# Fitting an antibody to the helical face of a DUF1330 protein

The surface this antibody covers is mostly helix. It belongs to a DUF1330 domain-containing protein from Rhodobacterales, and takes in a helical stretch of small, nonpolar and charged residues, the short piece of strand that follows, and part of a helix later in the chain.

Target sequence: MTAYAMVTITVTDPDKLAAYREVAGPAMAKHGVSPLAVSGDAQVIEGNGAAPNVTVILQFENREAALGWINDPEIAEVHKMRQAAGDSRIVLM

The binder is an antibody Fv, made of the variable domains of a heavy chain (HC) and a light chain (LC).

Starting design: VH: EVQLVESGGGLVQPGGSLRLSCAASGFTFSNKLMNWVRQAPGKGLEWVSWINSDGTLIYYADSVKGRFTISRDNAKNSLSLQMNSLRDEDTAVYYCARLVVNRSSDPKGVWGQGTTVTVSS VL: DIQMTQSPSSVSASVGDRVTITCRASQGVFEYLAWYQQKPGKAPKFLIYAIDLLASGVPSRFSGSGSGTDFTLTISSLQPEDFATYYCLQSWGFPYTFGGGTKVEIK

Here is the predicted structure of the unmutated complex.
Amino acid sequence: MTAYAMVTITVTDPDKLAAYREVAGPAMAKHGVSPLAVSGDAQVIEGNGAAPNVTVILQFENREAALGWINDPEIAEVHKMRQAAGDSRIVLM
Amino acid sequence: EVQLVESGGGLVQPGGSLRLSCAASGFTFSNKLMNWVRQAPGKGLEWVSWINSDGTLIYYADSVKGRFTISRDNAKNSLSLQMNSLRDEDTAVYYCARLVVNRSSDPKGVWGQGTTVTVSS
Amino acid sequence: DIQMTQSPSSVSASVGDRVTITCRASQGVFEYLAWYQQKPGKAPKFLIYAIDLLASGVPSRFSGSGSGTDFTLTISSLQPEDFATYYCLQSWGFPYTFGGGTKVEIK
């Protein structure tokens, strides 16, 4: 069953975000992850608080693929690069 | 002025070794991802290797894996490619390059002028 | 490996012509598609990234388009300095792979 995740990043280091993005594609490709939507221009239309700087909708073949991607020791540094760029949150739906 | 300058090319016999160097200036080298790309005489471009900013993540093309080693020295603003067990098909101009691959990158990509490696008996 | 098939391999054109170059990927590469220009005896020069964004200093006569597996570089009115070889590059997966190149020549 196709799985989805919502990603939000409140960016604290734009240079680190750019560096992460150079290797994020290959890391996603390894696990069949598809970036269905990517925005740097999110707008709050309901609720309080500021919008995150970056929002992403990810698609996975299934939940096992999502867990394989986030837990793969071979790309752990890629995930650390993302976390170093800001306050990163990923919610598997 | 953003600049990359390769050196260390030359003529070598099959099975031999060479070490290429790339000197970077005019930008913050230590936070940039770096690549080696080569071009055989009369042929197209072939990506060779990629290294992240602190050297903790490295990838190679299958054609060079196990024979070539990419490294960097951020204190000296230098990128290196150690080439061992060289073959005739490794004959090429070798470029160090800062490739631009995503929307968040600085839209300036930079390539060195290249250094020539000739593998011949 | 993601194969990049570039066509045509060469094109003869005159100054002022519209030139279209295509690049086809063996699988989807999303936005991870760039274009490079190389003149004889020189290192490649970056033109376009993320399918359709021009690099700094690139003239507006260059444009990129496409999605999925099919991508196009267009030169709207060819100038003398545009006679060169053009390459696409995918960076969705390692190894990064270039197209075979398209040589744009004087007719």

Everything said here about structures and binding comes from computed predictions, not measurements. Numbering runs sequentially along each chain. Binder residues carry HC or LC, and all others are the target's. Each step makes its swaps in the best design so far, and they are carried forward only if predicted to improve on it.

## CDR-L1 and CDR-H3

Problem: What happens when LC F30S replaces a phenyl ring in CDR-L1 with a small, polar side chain?

Solution: The swap is predicted to weaken binding. The ring lies against target S34 and P35 on the strand, and with serine the binder has no reliable placement. Proline is a good partner for aromatic rings, and serine is probably too small to cover it.

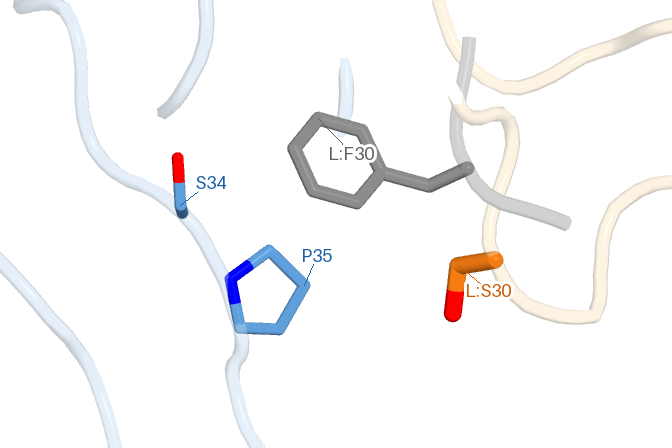
LC F30S beside target S34 and P35, with the old side chain gray, the new one orange and target residues blue. Throughout, dashed lines are the polar contacts of just the one model drawn; the discussion ignores those that don't recur across predictions.

Problem: Can CDR-H3 and CDR-L1 be trimmed together, with HC N102S/LC Y32G?

Solution: This pair is expected to hurt. HC N102 rests against target R21, and LC Y32 covers G25, where the lack of a side chain exposes the helix backbone. The variant's position is uncertain, and this step cannot tell us which swap is responsible.

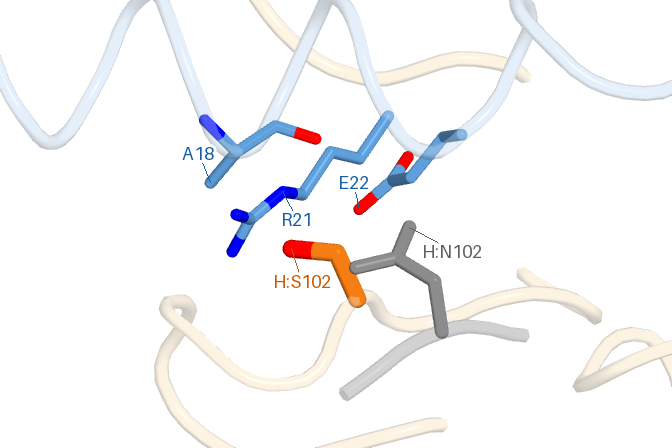
HC N102S near target A18, R21 and E22.

Problem: What if that tyrosine alone becomes an acid, LC Y32D?

Solution: Predicted binding weakens. The ring over target G25 is gone, and no dependable arrangement replaces the old one. One plausible cost is the new negative charge, which would have to shed water to approach a helix that already carries E22.

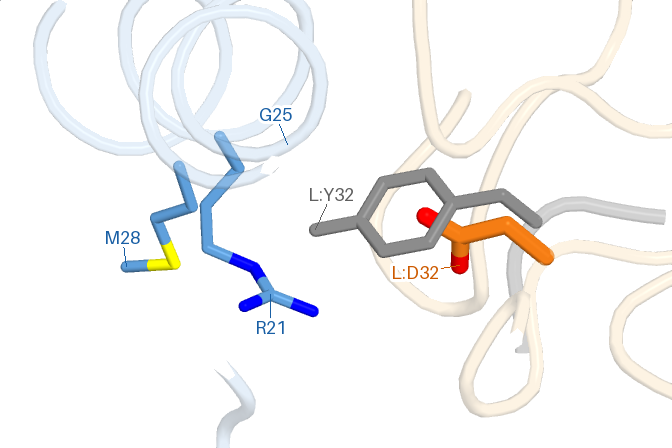
LC Y32D with target R21, G25 and M28.

## CDR-H2 and CDR-H3 across the helices

Problem: HC N52R/L57I puts a long cation into CDR-H2 and moves the branch point of a nonpolar side chain. How does it fare?

Solution: Together the swaps are expected to hurt. Beforehand, HC N52 just grazes target M81, while HC L57 brushes E74 and V78. Afterwards the complex is too uncertain to read. Arginine may crowd the site or isoleucine may fit less well, but the effects cannot be separated.

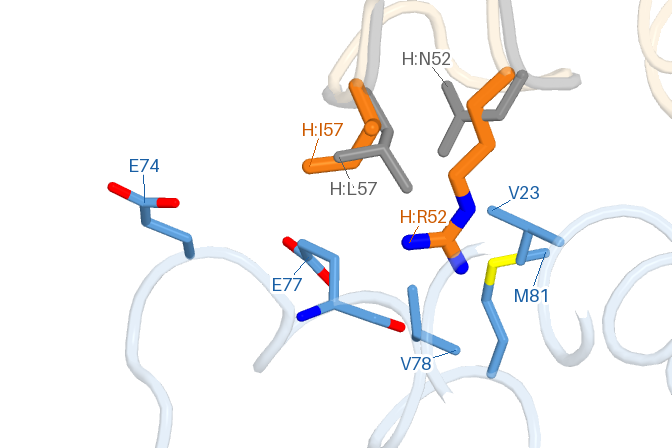
HC N52R/L57I, laid onto the earlier pose, with target V23, E74, E77, V78 and M81.

Problem: What comes of adding a ring to CDR-H2 while removing a side chain from CDR-H3, in HC S53H/S104G?

Solution: The pair is predicted to strengthen binding, and both swaps are kept. HC S53 has no lasting contact with the target, whereas histidine reaches M81, whose flexible, sulfur-bearing side chain suits a ring. HC S104 sits against A18 and R21 and hydrogen-bonds to R21, but glycine only skims them. The new methionine contact may outweigh that loss, or glycine may relax the loop. Neither swap can claim the credit alone.

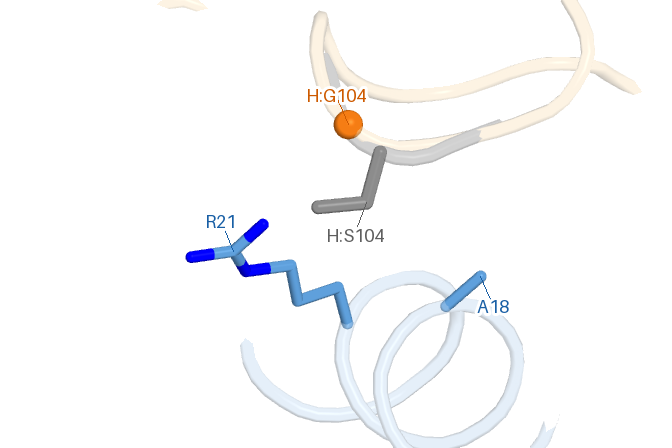
HC S104G beside target A18 and R21.

Problem: What does HC W50V do, exchanging a bulky CDR-H2 tryptophan for compact valine?

Solution: It is expected to help, and it is carried forward. Tryptophan presses on target V23, while valine makes no consistent contact. Elsewhere, HC L57 now settles against V78, and HC N102 loses a hydrogen bond to the backbone of R21. Perhaps removing bulk lets the leucine seat itself on nonpolar surface. A residue that touches the target is not necessarily the best one for its place.

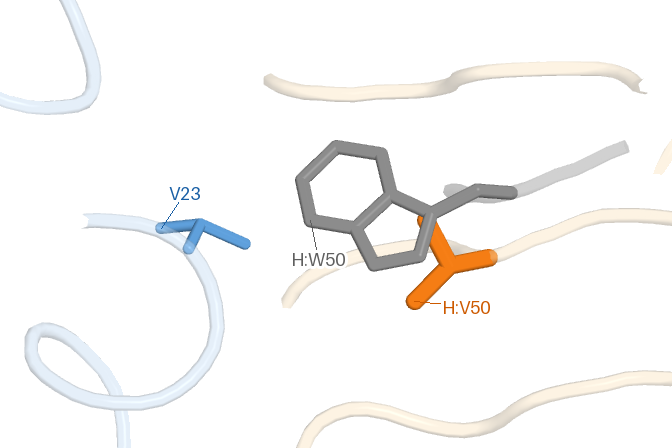
HC W50V next to target V23.

## CDR-L3 and other loops around the site

Problem: Suppose CDR-L1 and CDR-L3 each give up a ring, through LC Y32G/F94A. What follows?

Solution: Predicted binding is about the same, so the pair is not adopted. Glycine loses the tyrosine's contact with target G25, but alanine still meets P26, as phenylalanine does. Neither ring seems essential in this setting. That suggests the earlier LC Y32D result owes more to the aspartate than to the missing ring, although the heavy chain has changed since.

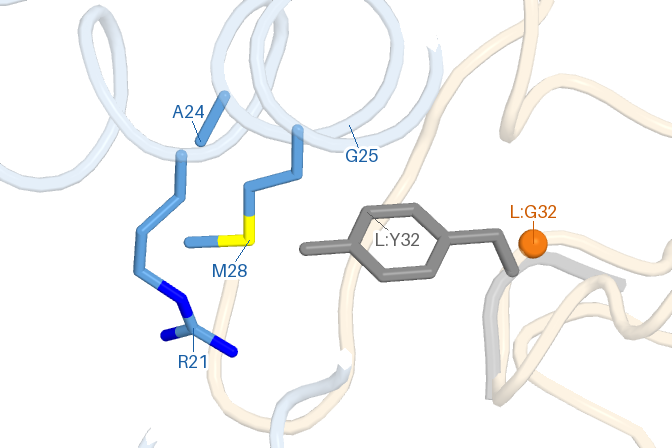
LC Y32G with target R21, A24, G25 and M28.

Problem: How does CDR-L3 respond to a long, positively charged side chain, LC G93K?

Solution: The swap is expected to make little difference, and glycine stays. Glycine lies at the very edge of target P26 and A29, while lysine leans on A29. There seems to be room here, but filling it brings no evident reward.

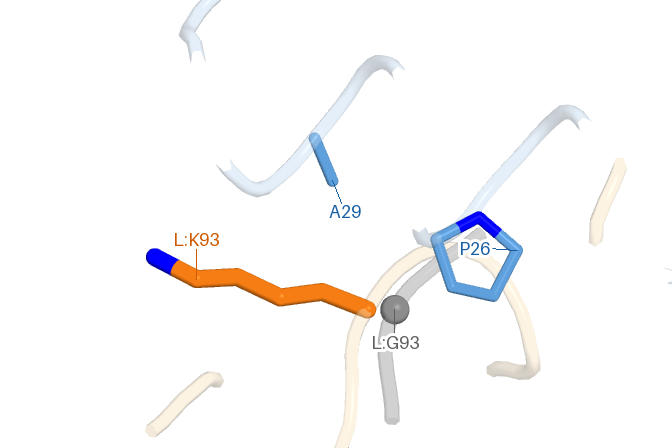
LC G93K near target P26 and A29.

Problem: What about threonine at that position along with an acid in CDR-H2, HC L57E/LC G93T?

Solution: This is predicted to weaken binding greatly. HC L57 by now nestles among target V23, E77 and V78, and the variant finds no convincing fit. Glutamate would bring charge against the valines and close to another acid. That is a likely penalty, though threonine could also strain a loop shaped around glycine, and neither swap is tested alone.

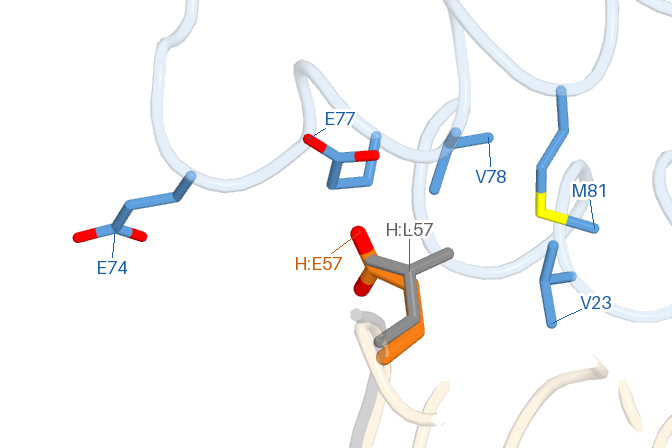
HC L57E among target V23, E74, E77, V78 and M81.

Problem: Does it matter which aromatic residue CDR-L3 presents, as in LC W92Y?

Solution: Tyrosine is expected to hurt. Tryptophan spans target G25, M28, A29 and P35, bridging helix and strand. Tyrosine keeps G25 and A29 and hydrogen-bonds to the backbone of V33, while HC N102 regains its bond to the R21 backbone. These bonds apparently do not repay the lost nonpolar contact with M28 and P35.

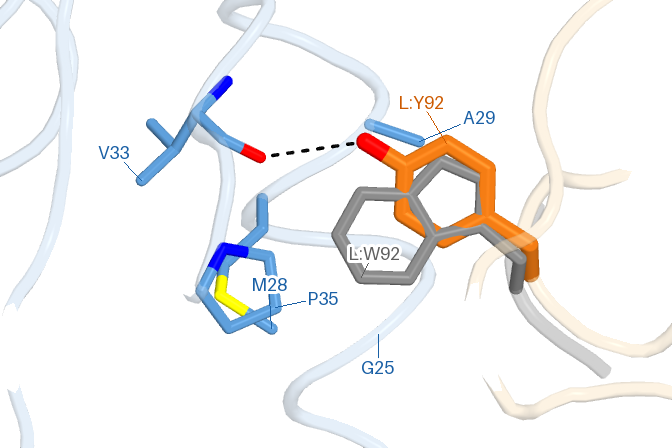
LC W92Y with target G25, M28, A29, V33 and P35.

Problem: What does the CDR-L3 swap LC F94A do on its own?

Solution: It leaves predicted binding essentially unchanged and is not kept. Alanine preserves the contact with target P26, and HC Y59 now also rests on that proline. The neighbouring tyrosine may make up for whatever the phenyl ring supplies.

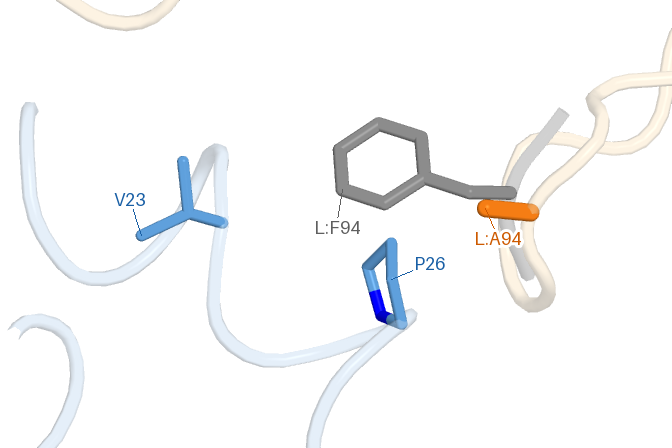
LC F94A beside target V23 and P26.

## Around target E22, V23 and P26

Problem: In CDR-H1, HC L33F turns a leucine into a larger, flat side chain. Which way does it go?

Solution: The prediction is weaker binding. In the best design so far, leucine rests on target E22, whereas phenylalanine reaches A19, E22, V23 and M81. The wider contact does not explain the result. The rigid ring may crowd the site or shut water away from the glutamate.

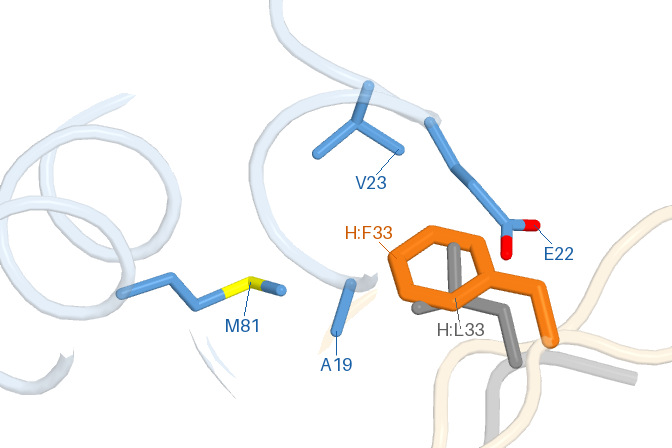
HC L33F with target A19, E22, V23 and M81.

Problem: Back in CDR-L3, what is the effect of a small, branched, hydroxyl-bearing residue, LC F94T?

Solution: Threonine is predicted to strengthen binding and joins the best design so far. It touches target P26, just as phenylalanine and alanine do, so the contacts leave its advantage unexplained. Its shape or polarity may suit the loop better.

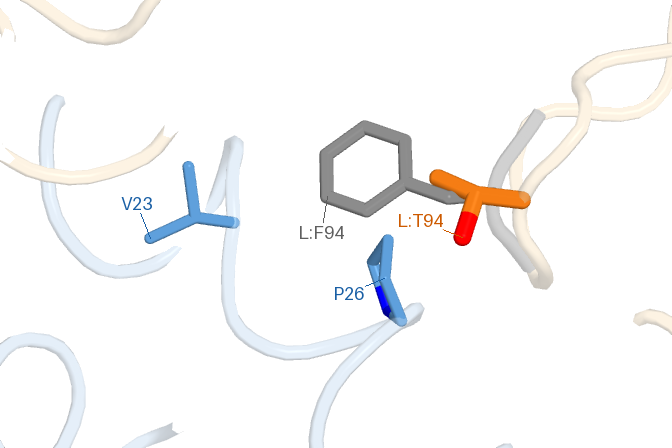
LC F94T beside target V23 and P26.

Problem: What if CDR-H1 and CDR-H3 each gain an aromatic ring, with HC L33Y/R103F?

Solution: The combination is expected to hurt badly. HC L33 lies against target E22 and hydrogen-bonds to it through its own backbone, while HC R103 only grazes R21. The variant cannot be placed with confidence. A poor fit for tyrosine would agree with HC L33F, but replacing the arginine may also contribute.

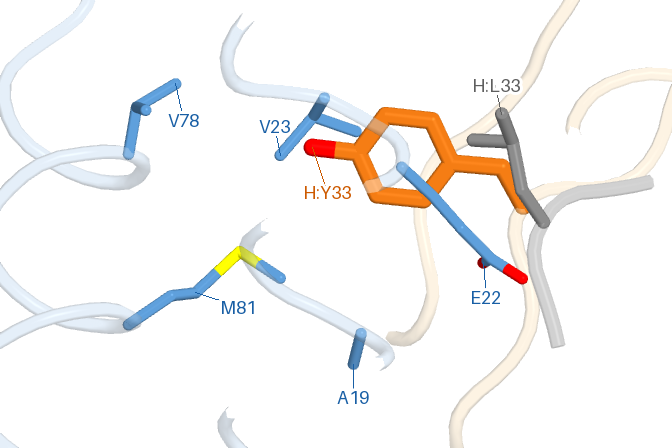
HC L33Y, laid onto the earlier pose, with target A19, E22, V23, V78 and M81.

## The light chain where helix meets strand

Problem: How does arginine compare with phenylalanine in CDR-L1, in LC F30R?

Solution: Predicted binding falls sharply. The ring on target S34 and P35 is lost, and no trustworthy pose remains. Both a short polar residue and a long charged one have now fared worse here, which suggests that the strand prefers a flat, nonpolar partner.

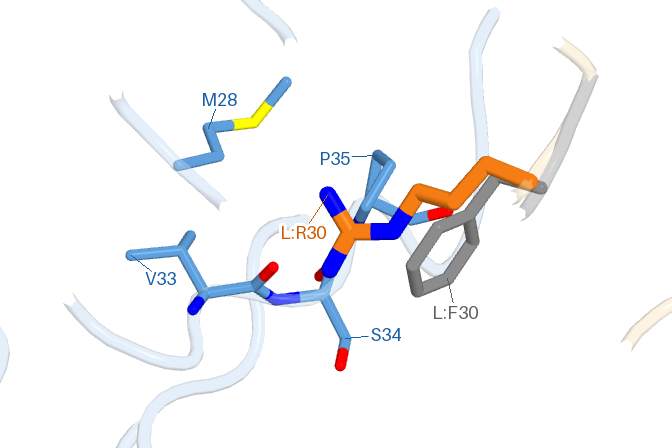
LC F30R, laid onto the earlier pose, with target M28, V33, S34 and P35.

Problem: And if that position stays aromatic while a nearby one turns acidic, LC F30Y/Y32D?

Solution: These swaps are predicted to weaken binding by a wide margin. LC F30 covers target S34 and P35, and LC Y32 now hydrogen-bonds to the R21 backbone as well as covering G25. The variant's contacts are unresolved. Aspartate is already unfavorable alone in the starting design, so we cannot conclude that LC F30Y is harmful itself.

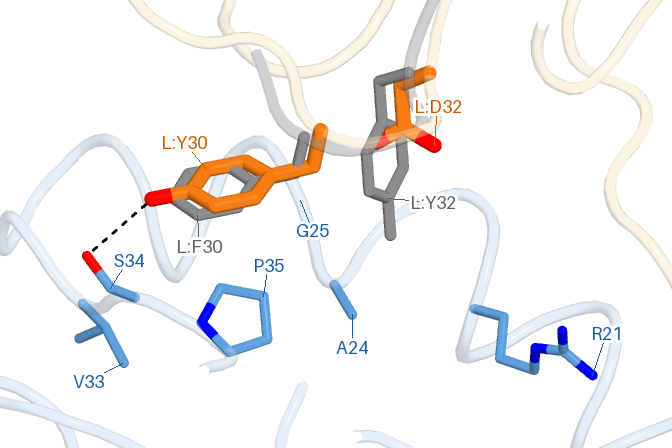
LC F30Y/Y32D with target R21, A24, G25, V33, S34 and P35.

Problem: What happens when the CDR-L3 tryptophan shrinks to serine, LC W92S?

Solution: A large loss of binding is expected. In place of tryptophan's spread across target G25, M28, A29 and P35, serine merely brushes P26, and the binder shifts. LC Y32 picks up A29, but HC L33 and HC V100 come away from E22, and HC L57 from V78. The tryptophan appears to hold both chains in register.

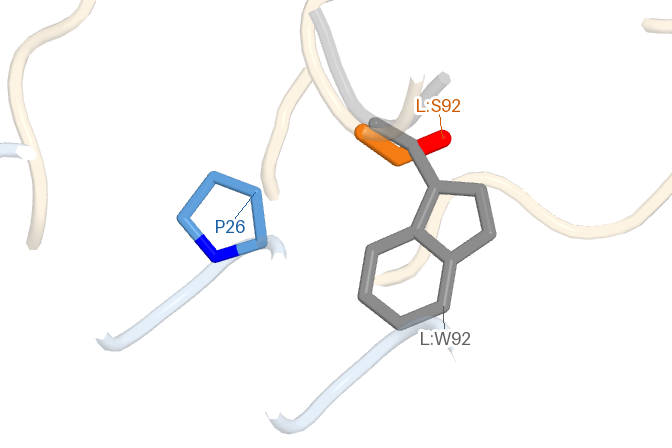
LC W92S near target P26, with the old binder laid onto the new pose.

## The whole interface

The best design overall carries HC W50V/S53H/S104G and LC F94T. It is predicted to bind far better than the starting design, with moderate confidence in the modelled interface.

Final design: VH: EVQLVESGGGLVQPGGSLRLSCAASGFTFSNKLMNWVRQAPGKGLEWVSVINHDGTLIYYADSVKGRFTISRDNAKNSLSLQMNSLRDEDTAVYYCARLVVNRGSDPKGVWGQGTTVTVSS VL: DIQMTQSPSSVSASVGDRVTITCRASQGVFEYLAWYQQKPGKAPKFLIYAIDLLASGVPSRFSGSGSGTDFTLTISSLQPEDFATYYCLQSWGTPYTFGGGTKVEIK

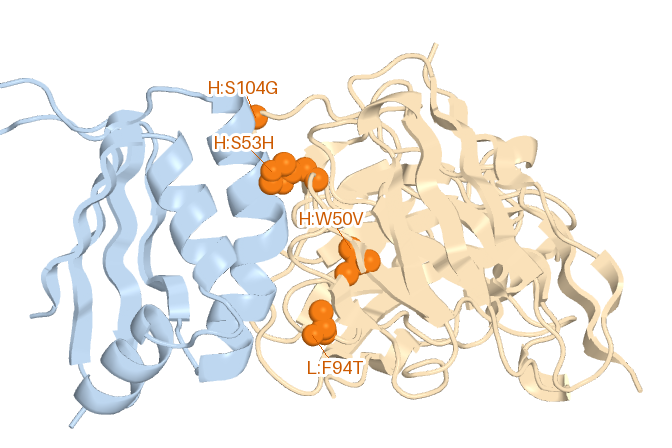
The final complex, with the target pale blue, the binder pale orange and side chains that differ from the start as orange spheres.

What, then, does this target want? On the light chain, the predictions favor broad aromatic surfaces where helix meets strand: tryptophan at LC 92 over target G25, M28, A29 and P35, and phenylalanine at LC 30 against S34 and P35. Beside P26, threonine is the best residue tried at LC 94, while LC 93 tolerates lysine without gain.

On the heavy chain, they favor leucine at HC 33 against target E22, and leucine at HC 57 against V23, E77 and V78, with valine preferred to tryptophan at HC 50. Histidine at HC 53, on M81, and glycine at HC 104 are favored as a pair. HC T56, HC V100 and HC N102 complete the modelled interface, on E77, E22 and R21 respectively.

The predictions argue against shrinking LC W92, putting serine or arginine at LC 30, or placing a ring at HC 33. They also disfavor an acid at LC 32 and, less certainly, at HC 57. On this surface, an added contact or hydrogen bond is not enough by itself to improve predicted binding.